# Editing a nanobody against a DUF1637 domain-containing protein

Target, a DUF1637 domain-containing protein from Bacillota: MLGIVKNEIGPIFEGENYKVVKKSASKGDNIPVHNHPGEDIIFSLIKGNVMVHLNEREDYNLRQGDVLNFNGENTISIDFIEDSEIVIVLVKNK

Starting nanobody, numbered sequentially along the chain: QVQLVESGGGLVQAGGSLRLACIASGRTSSLKAAAWFRQAPGKEREFVAAIYLSVDYAYYGESVKGRFTISRDNAKNTVYLQMNRLKPEDTAVYFCAARERSGTLTGDESRYDFWGQGTQVTVSS

Predicted complex (target, then binder):
């Protein structure tokens, strides 16, 4: 098989320098402030509506199809405005 | 500078309703969220509800969920708290708060930069 298709919630792919995680959340859920040192983050909103906060300073209201890229040294927190599904790619940057 | 002034407090019988208003003045364009807190005599200040000023999303304390509604009118620089099915336990001084910082709408009062003087709500049984 030249490719692998996955759609389950949780870690779906893990390579030497990257990880892909799929998450779902309900309206009203939140993810508290945290960061991912040593990694670049690619945050894709598959469906729903979320408010992302970077370094407690910048707000990003993401809607379906939006992709946010940031350095994981920055903190992130999230409010789920609607039921949402996201795919997160974490890439080691050394 | 931002100033916040609450109004709409008073005496009401259990089961009744009140609507509080919080009017902001000064440099209000930098505000990102507003909230209501309350403090009963002899108790610590308790989170009631918060709302983003940029998107239609609100977060409620467990004790008021389903009974209270926070809303905003950005054109009037005003945030409201509609309080329905009031109970004697809701008796408190209600404070409006606002913040410039980015963050989730959890009930951490240390996140709020500006505070009003409070308005008394008394619910008789």
């Amino acid at each position: 098989m030249l490719g692998i298709v996955k759609n389950e919630i949780g870690p779906i792919f893990e390579g030497e320098n990257y990880k892909v995680v799929k998450k779902s959340a309900s309206k009203g859920d939140n993810i508290p402030v945290h960061n991912h040192p040593g990694e670049d983050i690619i945050f894709s909103l598959i469906k729903g509506n979320v408010m992302v906060h970077l370094n407690e300073r910048e707000d990003y209201n993401l809607r379906q199809g939006d992709v946010l890229n940031f350095n994981g040294e920055n903190t992130i927190s999230i409010d789920f405005i609607e039921d949402s599904e996201i795919v997160i790619v974490l890439v080691k940057n050394k | 500078q931002v100033q916040l002034v609450e109004s709409g407090g008073g005496l009401v019988q259990a089961g009744g309703s009140l609507r509080l208003a919080c009017i902001a003045s000064g440099r209000t364009s930098s505000l990102k969220a507003a909230a209501w807190f309350r403090q009963a005599p002899g108790k610590e200040r308790e989170f009631v509800a918060a709302i983003y000023l940029s998107v239609d999303y609100a977060y409620y304390g467990e004790s008021v969920k389903g009974r209270f509604t926070i809303s905003r009118d950005n054109a009037k620089n005003t945030v409201y708290l509609q309080m329905n099915r009031l109970k004697p336990e809701d008796t408190a001084v209600y404070f409006c708060a606002a913040r410039e910082r980015s963050g989730t709408l959890t009930g951490d009062e240390s996140r709020y930069d500006f505070w009003g003087q409070g308005t008394q709500v008394t619910v008789s049984s």

All structures and outcomes here come from computed predictions, not from measurements.

## Trial 1: S102K and L105N

Would one anticipate the S102K/L105N variant to bind the target less well than the starting design?

Prediction: Yes, much weaker binding is anticipated, so the starting sequence remains the working design. In the binder's CDR3, Ser102 hydrogen-bonds to target His53 and Asp59, shares a backbone hydrogen bond with Glu56, and rests against Glu56 and Arg57. Binder Leu105 bonds to target Asp79 through its backbone. A long lysine may not fit the serine's place, but the variant cannot be placed reliably on the target, and neither edit can be blamed alone.

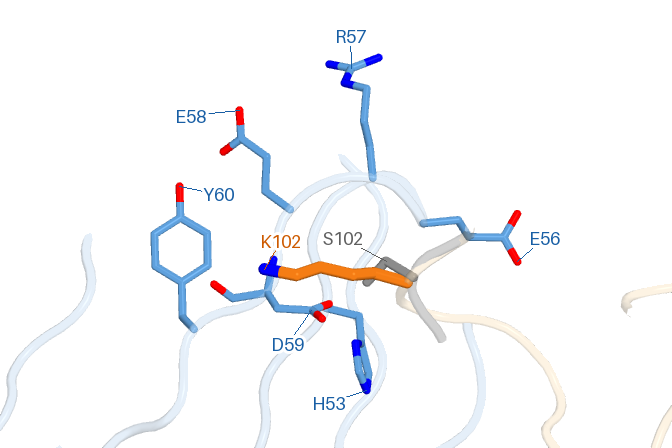
S102K, with the variant laid onto the earlier design's pose, showing the old side chain in gray, the new one in orange, and target residues including His53, Glu56 and Asp59 in blue. Only one of the repeated predictions is pictured each time, with dashes for its possible hydrogen bonds; the text counts only contacts that most of the models share.

## Trial 2: Y57S

What is Y57S expected to do to binding?

Prediction: It weakens binding greatly and is dropped. Tyr57, in the binder's CDR2, lies against target Gly28, Asp79 and Ile81. Serine is probably too small to cover the surface that the ring spans, though no dependable model of the new complex emerges.

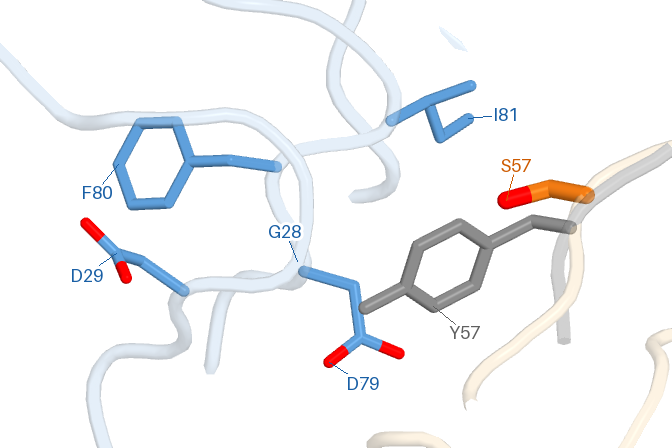
Y57S beside target Gly28, Asp79 and Ile81.

## Trial 3: R99K and S102Y

I'm deciding whether to order the R99K/S102Y variant. Is it predicted to bind better or worse than the working design?

Prediction: Far worse, and neither edit is kept. Both sit in the binder's CDR3, where Arg99 has no lasting contact with the target and Ser102 bonds to target His53, Glu56 and Asp59. The bulky tyrosine is the natural suspect, but this pair cannot separate the edits, and its binding geometry is uncertain.

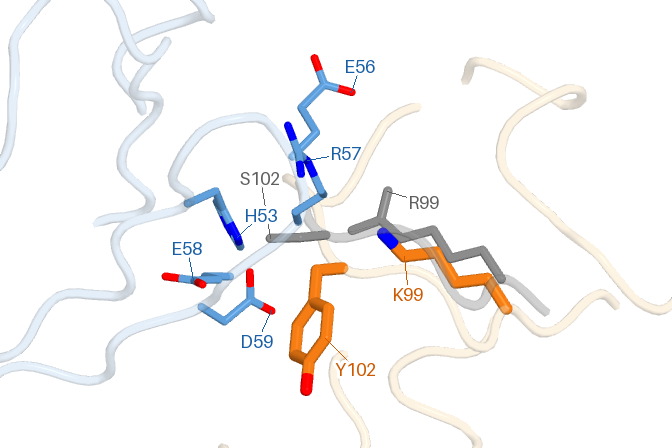
S102Y and R99K with target His53, Glu56 and Asp59.

## Trial 4: K32R and L105Y

Would one expect K32R with L105Y to bind less well than the working design?

Prediction: Yes, by a wide margin, and the pair is discarded. Lys32 in the binder's CDR1 hydrogen-bonds to the backbone of target Arg57, while the backbone of binder Leu105 bonds to target Asp79. Arginine preserves the charge, but both replacements add bulk. With no trustworthy placement of the variant, the cause stays open.

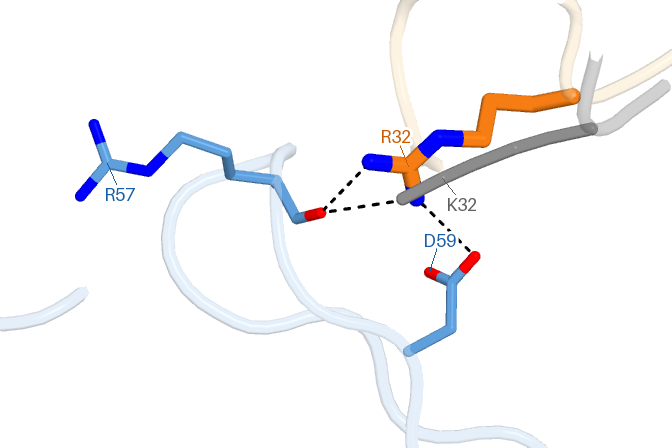
K32R near target Arg57 and Asp59.

## Trial 5: S102D

What does S102D do to predicted binding?

Prediction: It weakens binding, so serine stays. Binder Asp102 rests against target Glu58 and Asp59 and bonds to the Asp59 backbone, but lacks the serine's bonds to His53 and Glu56. It also puts a negative charge close to that of Asp59, which is probably unfavorable.

Elsewhere, binder Tyr57 gains contacts with target Asp79 and Phe80, and binder Gly103 with Asp59. Binder Lys32, Tyr52 and Val55 let go of target Arg57, Met51 and Asn61, respectively.

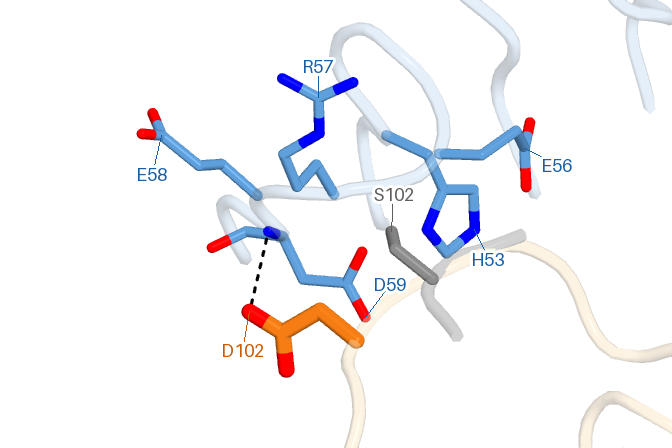
S102D among target His53, Glu56, Glu58 and Asp59.

## Trial 6: Y52N and S102K

If I order the Y52N/S102K variant, should I expect better or worse binding than from the working design?

Prediction: Worse, and both edits are left behind. Tyr52 in the binder's CDR2 lies against target Met51, His53 and Asp79, hydrogen-bonding to the last two. The shorter asparagine holds no stable contact. Binder Lys102 touches target Arg57 and Asp59 and bonds to the Arg57 backbone, in place of the serine's network.

Binder Thr104 shifts its contacts around target Ser77 and Asn30, while binder Lys32 and Val55 lose target Arg57 and Asn61. Either edit could contribute to the decline.

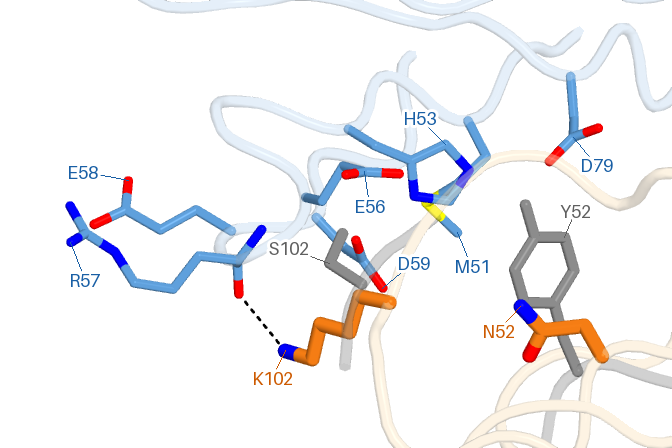
S102K and Y52N with target Met51, His53, Arg57, Asp59 and Asp79.

## Trial 7: V55T

Would one anticipate weaker binding from V55T than from the working design?

Prediction: Yes, weaker binding is anticipated, and valine is retained. Val55 in the binder's CDR2 nestles against target Met51, Asn61 and Ile81. Threonine only grazes the first two, and binder Tyr57 loses touch with target Gly28. Since valine and threonine are similar in size, the likely problem is a hydroxyl replacing a methyl group on a largely nonpolar patch.

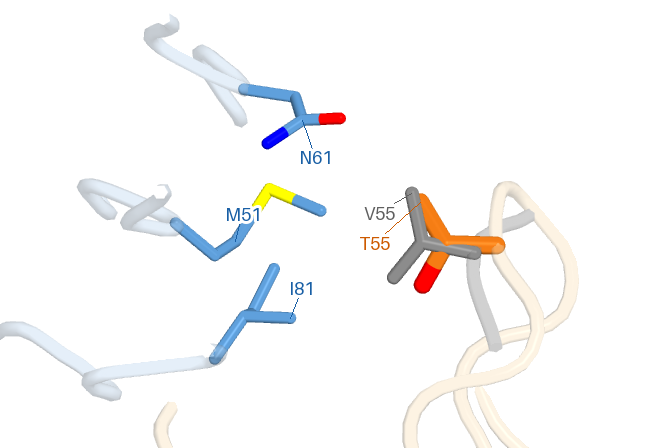
V55T beside target Met51, Asn61 and Ile81.

## Trial 8: S54D and L105V

What are S54D and L105V together expected to do to binding?

Prediction: They weaken it sharply and are not adopted. Ser54 in the binder's CDR2 just brushes target Met51, and binder Leu105 meets target Asp79 through its backbone. A new carboxylate might suit this acidic surface poorly, or the beta-branched valine might distort CDR3. The variant's modelled position is too uncertain to tell.

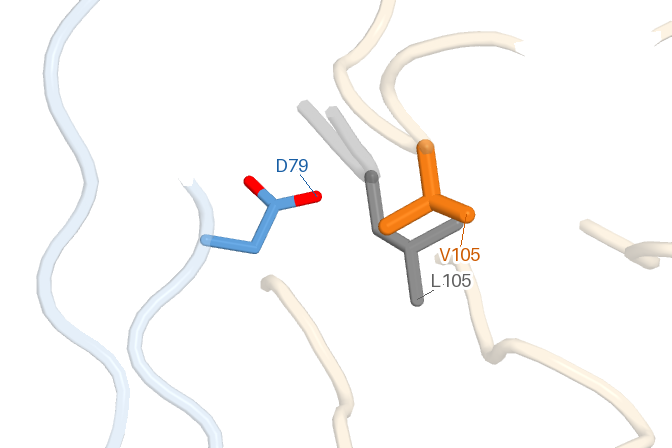
L105V with target Asp79.

## Trial 9: S102Y

I'm considering S102Y by itself. Is it predicted to bind better or worse than the working design?

Prediction: Far worse, so it is set aside. This edit is enough for a large loss without the R99K that accompanied it earlier. No convincing bound arrangement is found. Tyrosine keeps a hydroxyl, but its ring presumably carries that group too far out to reproduce the serine's bonds to target His53 and Asp59.

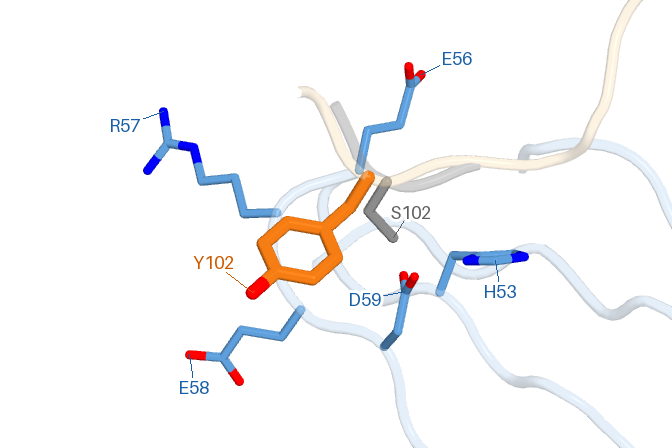
S102Y among target His53, Glu56, Arg57 and Asp59.

## Trial 10: S102R

Would one anticipate the S102R variant to bind less well than the working design?

Prediction: Yes, far less well, and serine again stays. A positive charge might seem a good match for target Glu56, Glu58 and Asp59, yet the variant settles into no reliable position. Together with the other replacements, this suggests that small size and hydrogen-bond geometry matter more at binder position 102 than opposite charge.

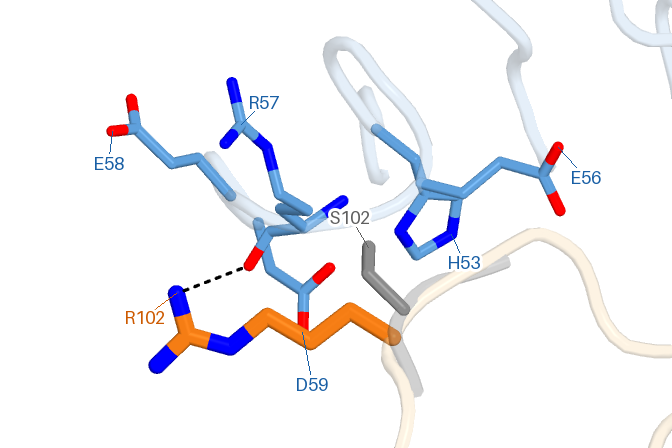
S102R near target His53, Glu56, Glu58 and Asp59.

## Trial 11: Y57Q

What does Y57Q do to modelled binding?

Prediction: It weakens binding severely and is rejected. Glutamine is longer than the serine tried at this binder position, but it too leaves the complex poorly defined. Both results suggest that target Gly28, Asp79 and Ile81 are better served by a broad aromatic ring than by a smaller polar group.

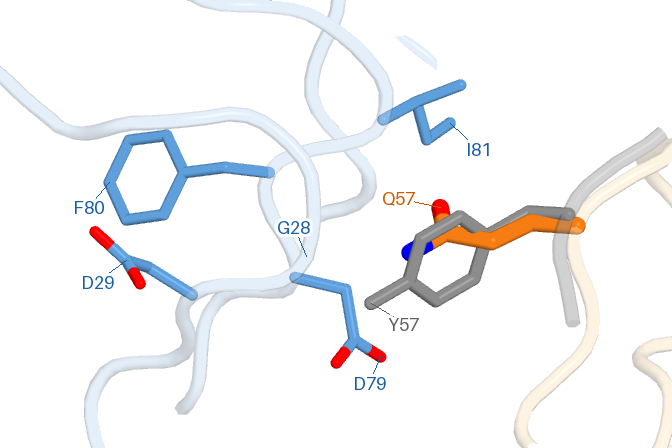
Y57Q beside target Gly28, Asp79 and Ile81.

## Trial 12: T106R

I'm deciding whether to order T106R. Is it expected to bind better or worse than the working design?

Prediction: Better; binding improves, and T106R joins the working design. Thr106 in the binder's CDR3 has no persistent contact with the target. Arginine forms a salt bridge with target Asp79, hydrogen-bonds to the backbone of Gly28 and lies against Asn30. Its length and positive tip appear to reach partners that threonine cannot, from a position with no contact to give up.

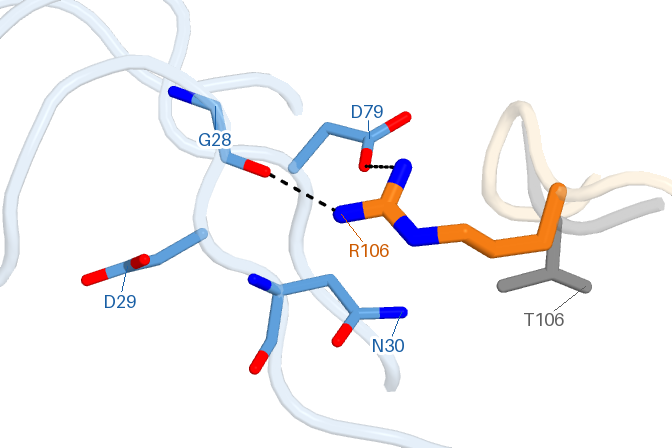
T106R with target Gly28, Asn30 and Asp79.

## Trial 13: Y57D and G103Y

Would one expect Y57D with G103Y to bind less well than the working design, which now carries T106R?

Prediction: Yes, much weaker binding is expected, and neither edit is kept. Binder Tyr57 rests on target Asp79 and Ile81. Aspartate still touches Ile81 but brings a like charge close to Asp79. In the binder's CDR3, Tyr103 keeps glycine's backbone bond to target His53 and adds packing and a hydrogen bond with Glu56.

Binder Ser102 trades its bond to target His53 for simple contact, gaining bonds to the backbones of target Arg57 and Glu58. Repulsion and the lost ring are plausible causes, but G103Y may share the blame.

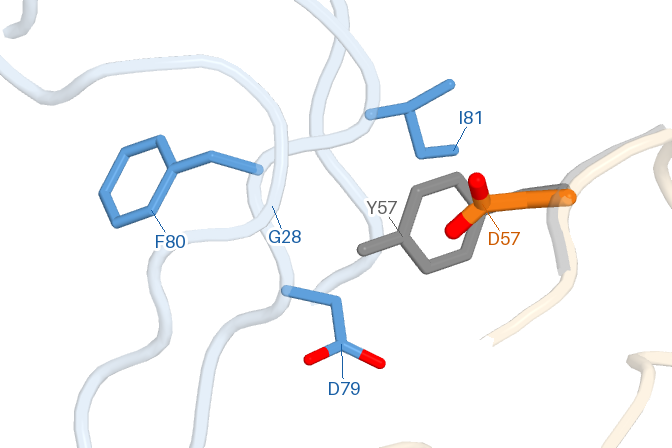
Y57D near target Asp79, Phe80 and Ile81.

## Trial 14: A34M

What is A34M predicted to do to binding?

Prediction: Nothing notable; binding holds about steady, and the working design keeps alanine. Neither side chain at this position in the binder's CDR1 makes sustained contact with the target, which fits the outcome. Binder Val55 picks up a contact with target Ile81, without evident benefit.

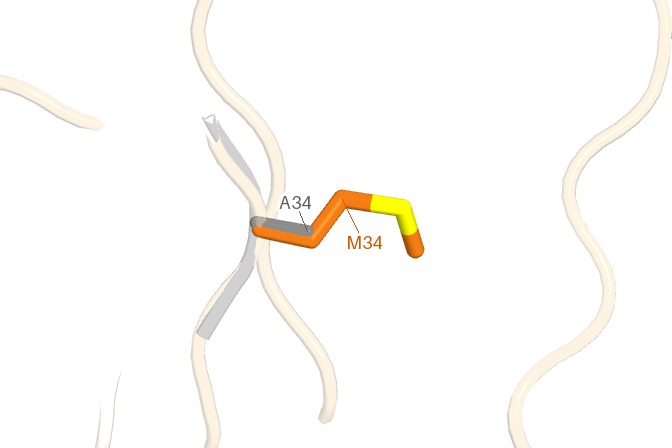
A34M, with no target residue close enough to be drawn.

## Trial 15: G103V and R111A

Suppose I order the G103V/R111A variant. Should I expect it to bind better or worse than the working design?

Prediction: Far worse, so the working design is unchanged. In the binder's CDR3, the Gly103 backbone bonds to target His53, and Arg111 forms a salt bridge with target Glu56. Alanine cannot make that bridge, and valine may restrict a loop shape that glycine allows. The variant has no well-defined position on the target, and the two effects cannot be separated.

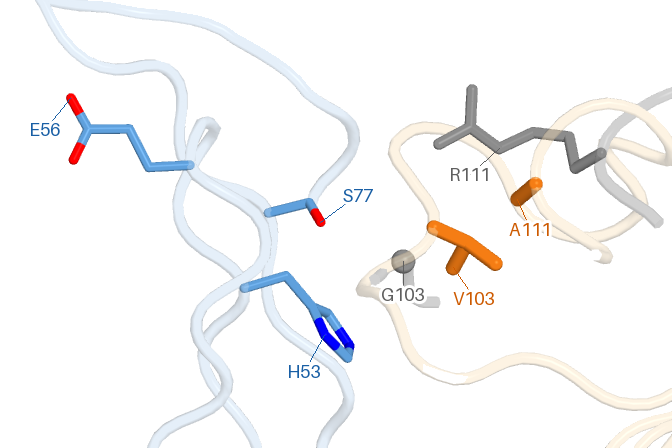
G103V and R111A with target His53, Glu56 and Ser77.

## Trial 16: L105Y and R106G

Would one anticipate weaker binding from L105Y with R106G than from the working design?

Prediction: Yes, far weaker, and both are dropped. Glycine removes the binder side chain that reaches target Gly28, Asn30 and Asp79, and may loosen CDR3. Tyrosine adds bulk where binder Leu105 makes its backbone bond to target Asp79. Either could matter, as the modelled complex is too unreliable to show which contacts survive.

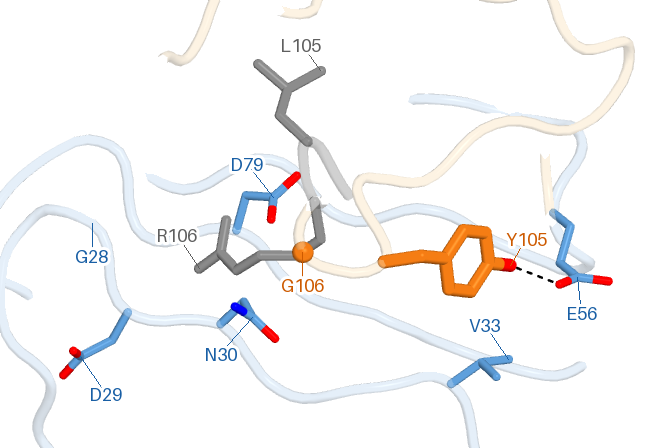
R106G and L105Y with target Gly28, Asn30, Glu56 and Asp79.

## Trial 17: R106N

What does R106N do to computed binding?

Prediction: It weakens binding, so arginine remains. Binder Asn106 keeps no regular contact with the target, giving up the salt bridge to Asp79, the bond to the Gly28 backbone and the packing against Asn30. Like the original threonine, it is short and neutral, which suggests that polarity is not enough here without reach or positive charge.

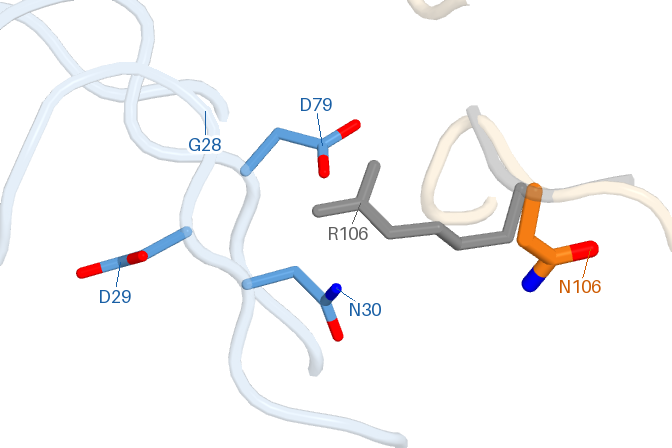
R106N near target Gly28, Asn30 and Asp79.

## Trial 18: A34M and R111Y

I'm weighing an order for the A34M/R111Y variant. Is it predicted to bind better or worse than the working design?

Prediction: Better; binding improves, and both edits enter the working design. Binder Tyr111 replaces the arginine's salt bridge to target Glu56 with a hydrogen bond, while binder Arg101 takes up a salt bridge to that same glutamate. Binder Lys32 also comes to rest against target Asp59.

Binder Met34 still has no lasting target contact and changes little alone. R111Y is therefore the likelier source of the gain, perhaps by giving target Glu56 both partners, although it is not tried without A34M.

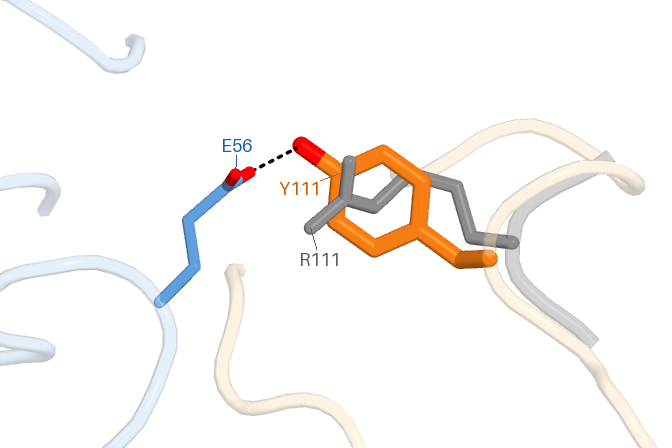
R111Y beside target Glu56.

## The design with A34M, T106R and R111Y

The best design overall carries A34M, T106R and R111Y. It is predicted to bind far better than the starting nanobody, and its interface is modelled with confidence.

Its sequence: QVQLVESGGGLVQAGGSLRLACIASGRTSSLKAMAWFRQAPGKEREFVAAIYLSVDYAYYGESVKGRFTISRDNAKNTVYLQMNRLKPEDTAVYFCAARERSGTLRGDESYYDFWGQGTQVTVSS

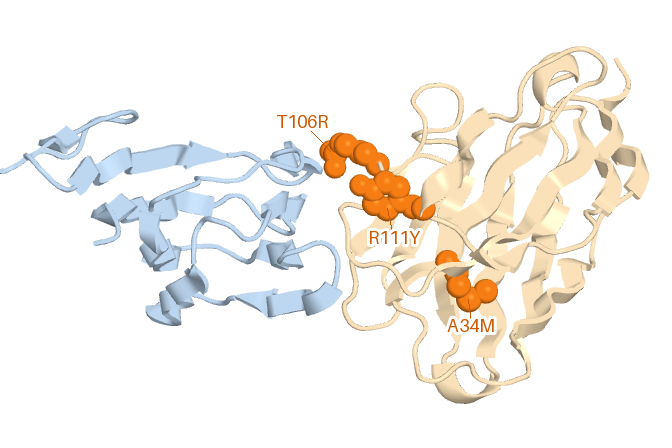
The whole final complex, with the target in pale blue, the binder in pale orange and the side chains that differ from the start as orange spheres.

## What does this target want from a binder?

The predictions favor aromatic and nonpolar side chains in the binder's CDR2. Tyr52 covers target Met51 and bonds to the strand residues His53 and Asp79. Binder Val55 meets target Met51, Asn61 and Ile81, and binder Tyr57 lies over target Asp79 and Ile81.

In CDR3, they favor keeping the binder's stretch from Ser102 to Leu105. The small serine bonds to target His53, Glu56, Glu58 and Asp59. Binder Thr104 lies along the target strand from Ser77 to Asp79, flanked by backbone bonds from binder Gly103 and Leu105. Those two are changed only in pairs of edits, so their side-chain needs are less certain.

Around this core, the predictions favor long side chains that reach the target's acids: binder Arg106 for target Asp79, and binder Arg101 with Tyr111 for Glu56 in a target loop. They disfavor bulky or charged residues at binder position 102, smaller polar replacements for the ring at 57, a hydroxyl at 55, short side chains at 106, and negative charges next to target Asp59 or Asp79.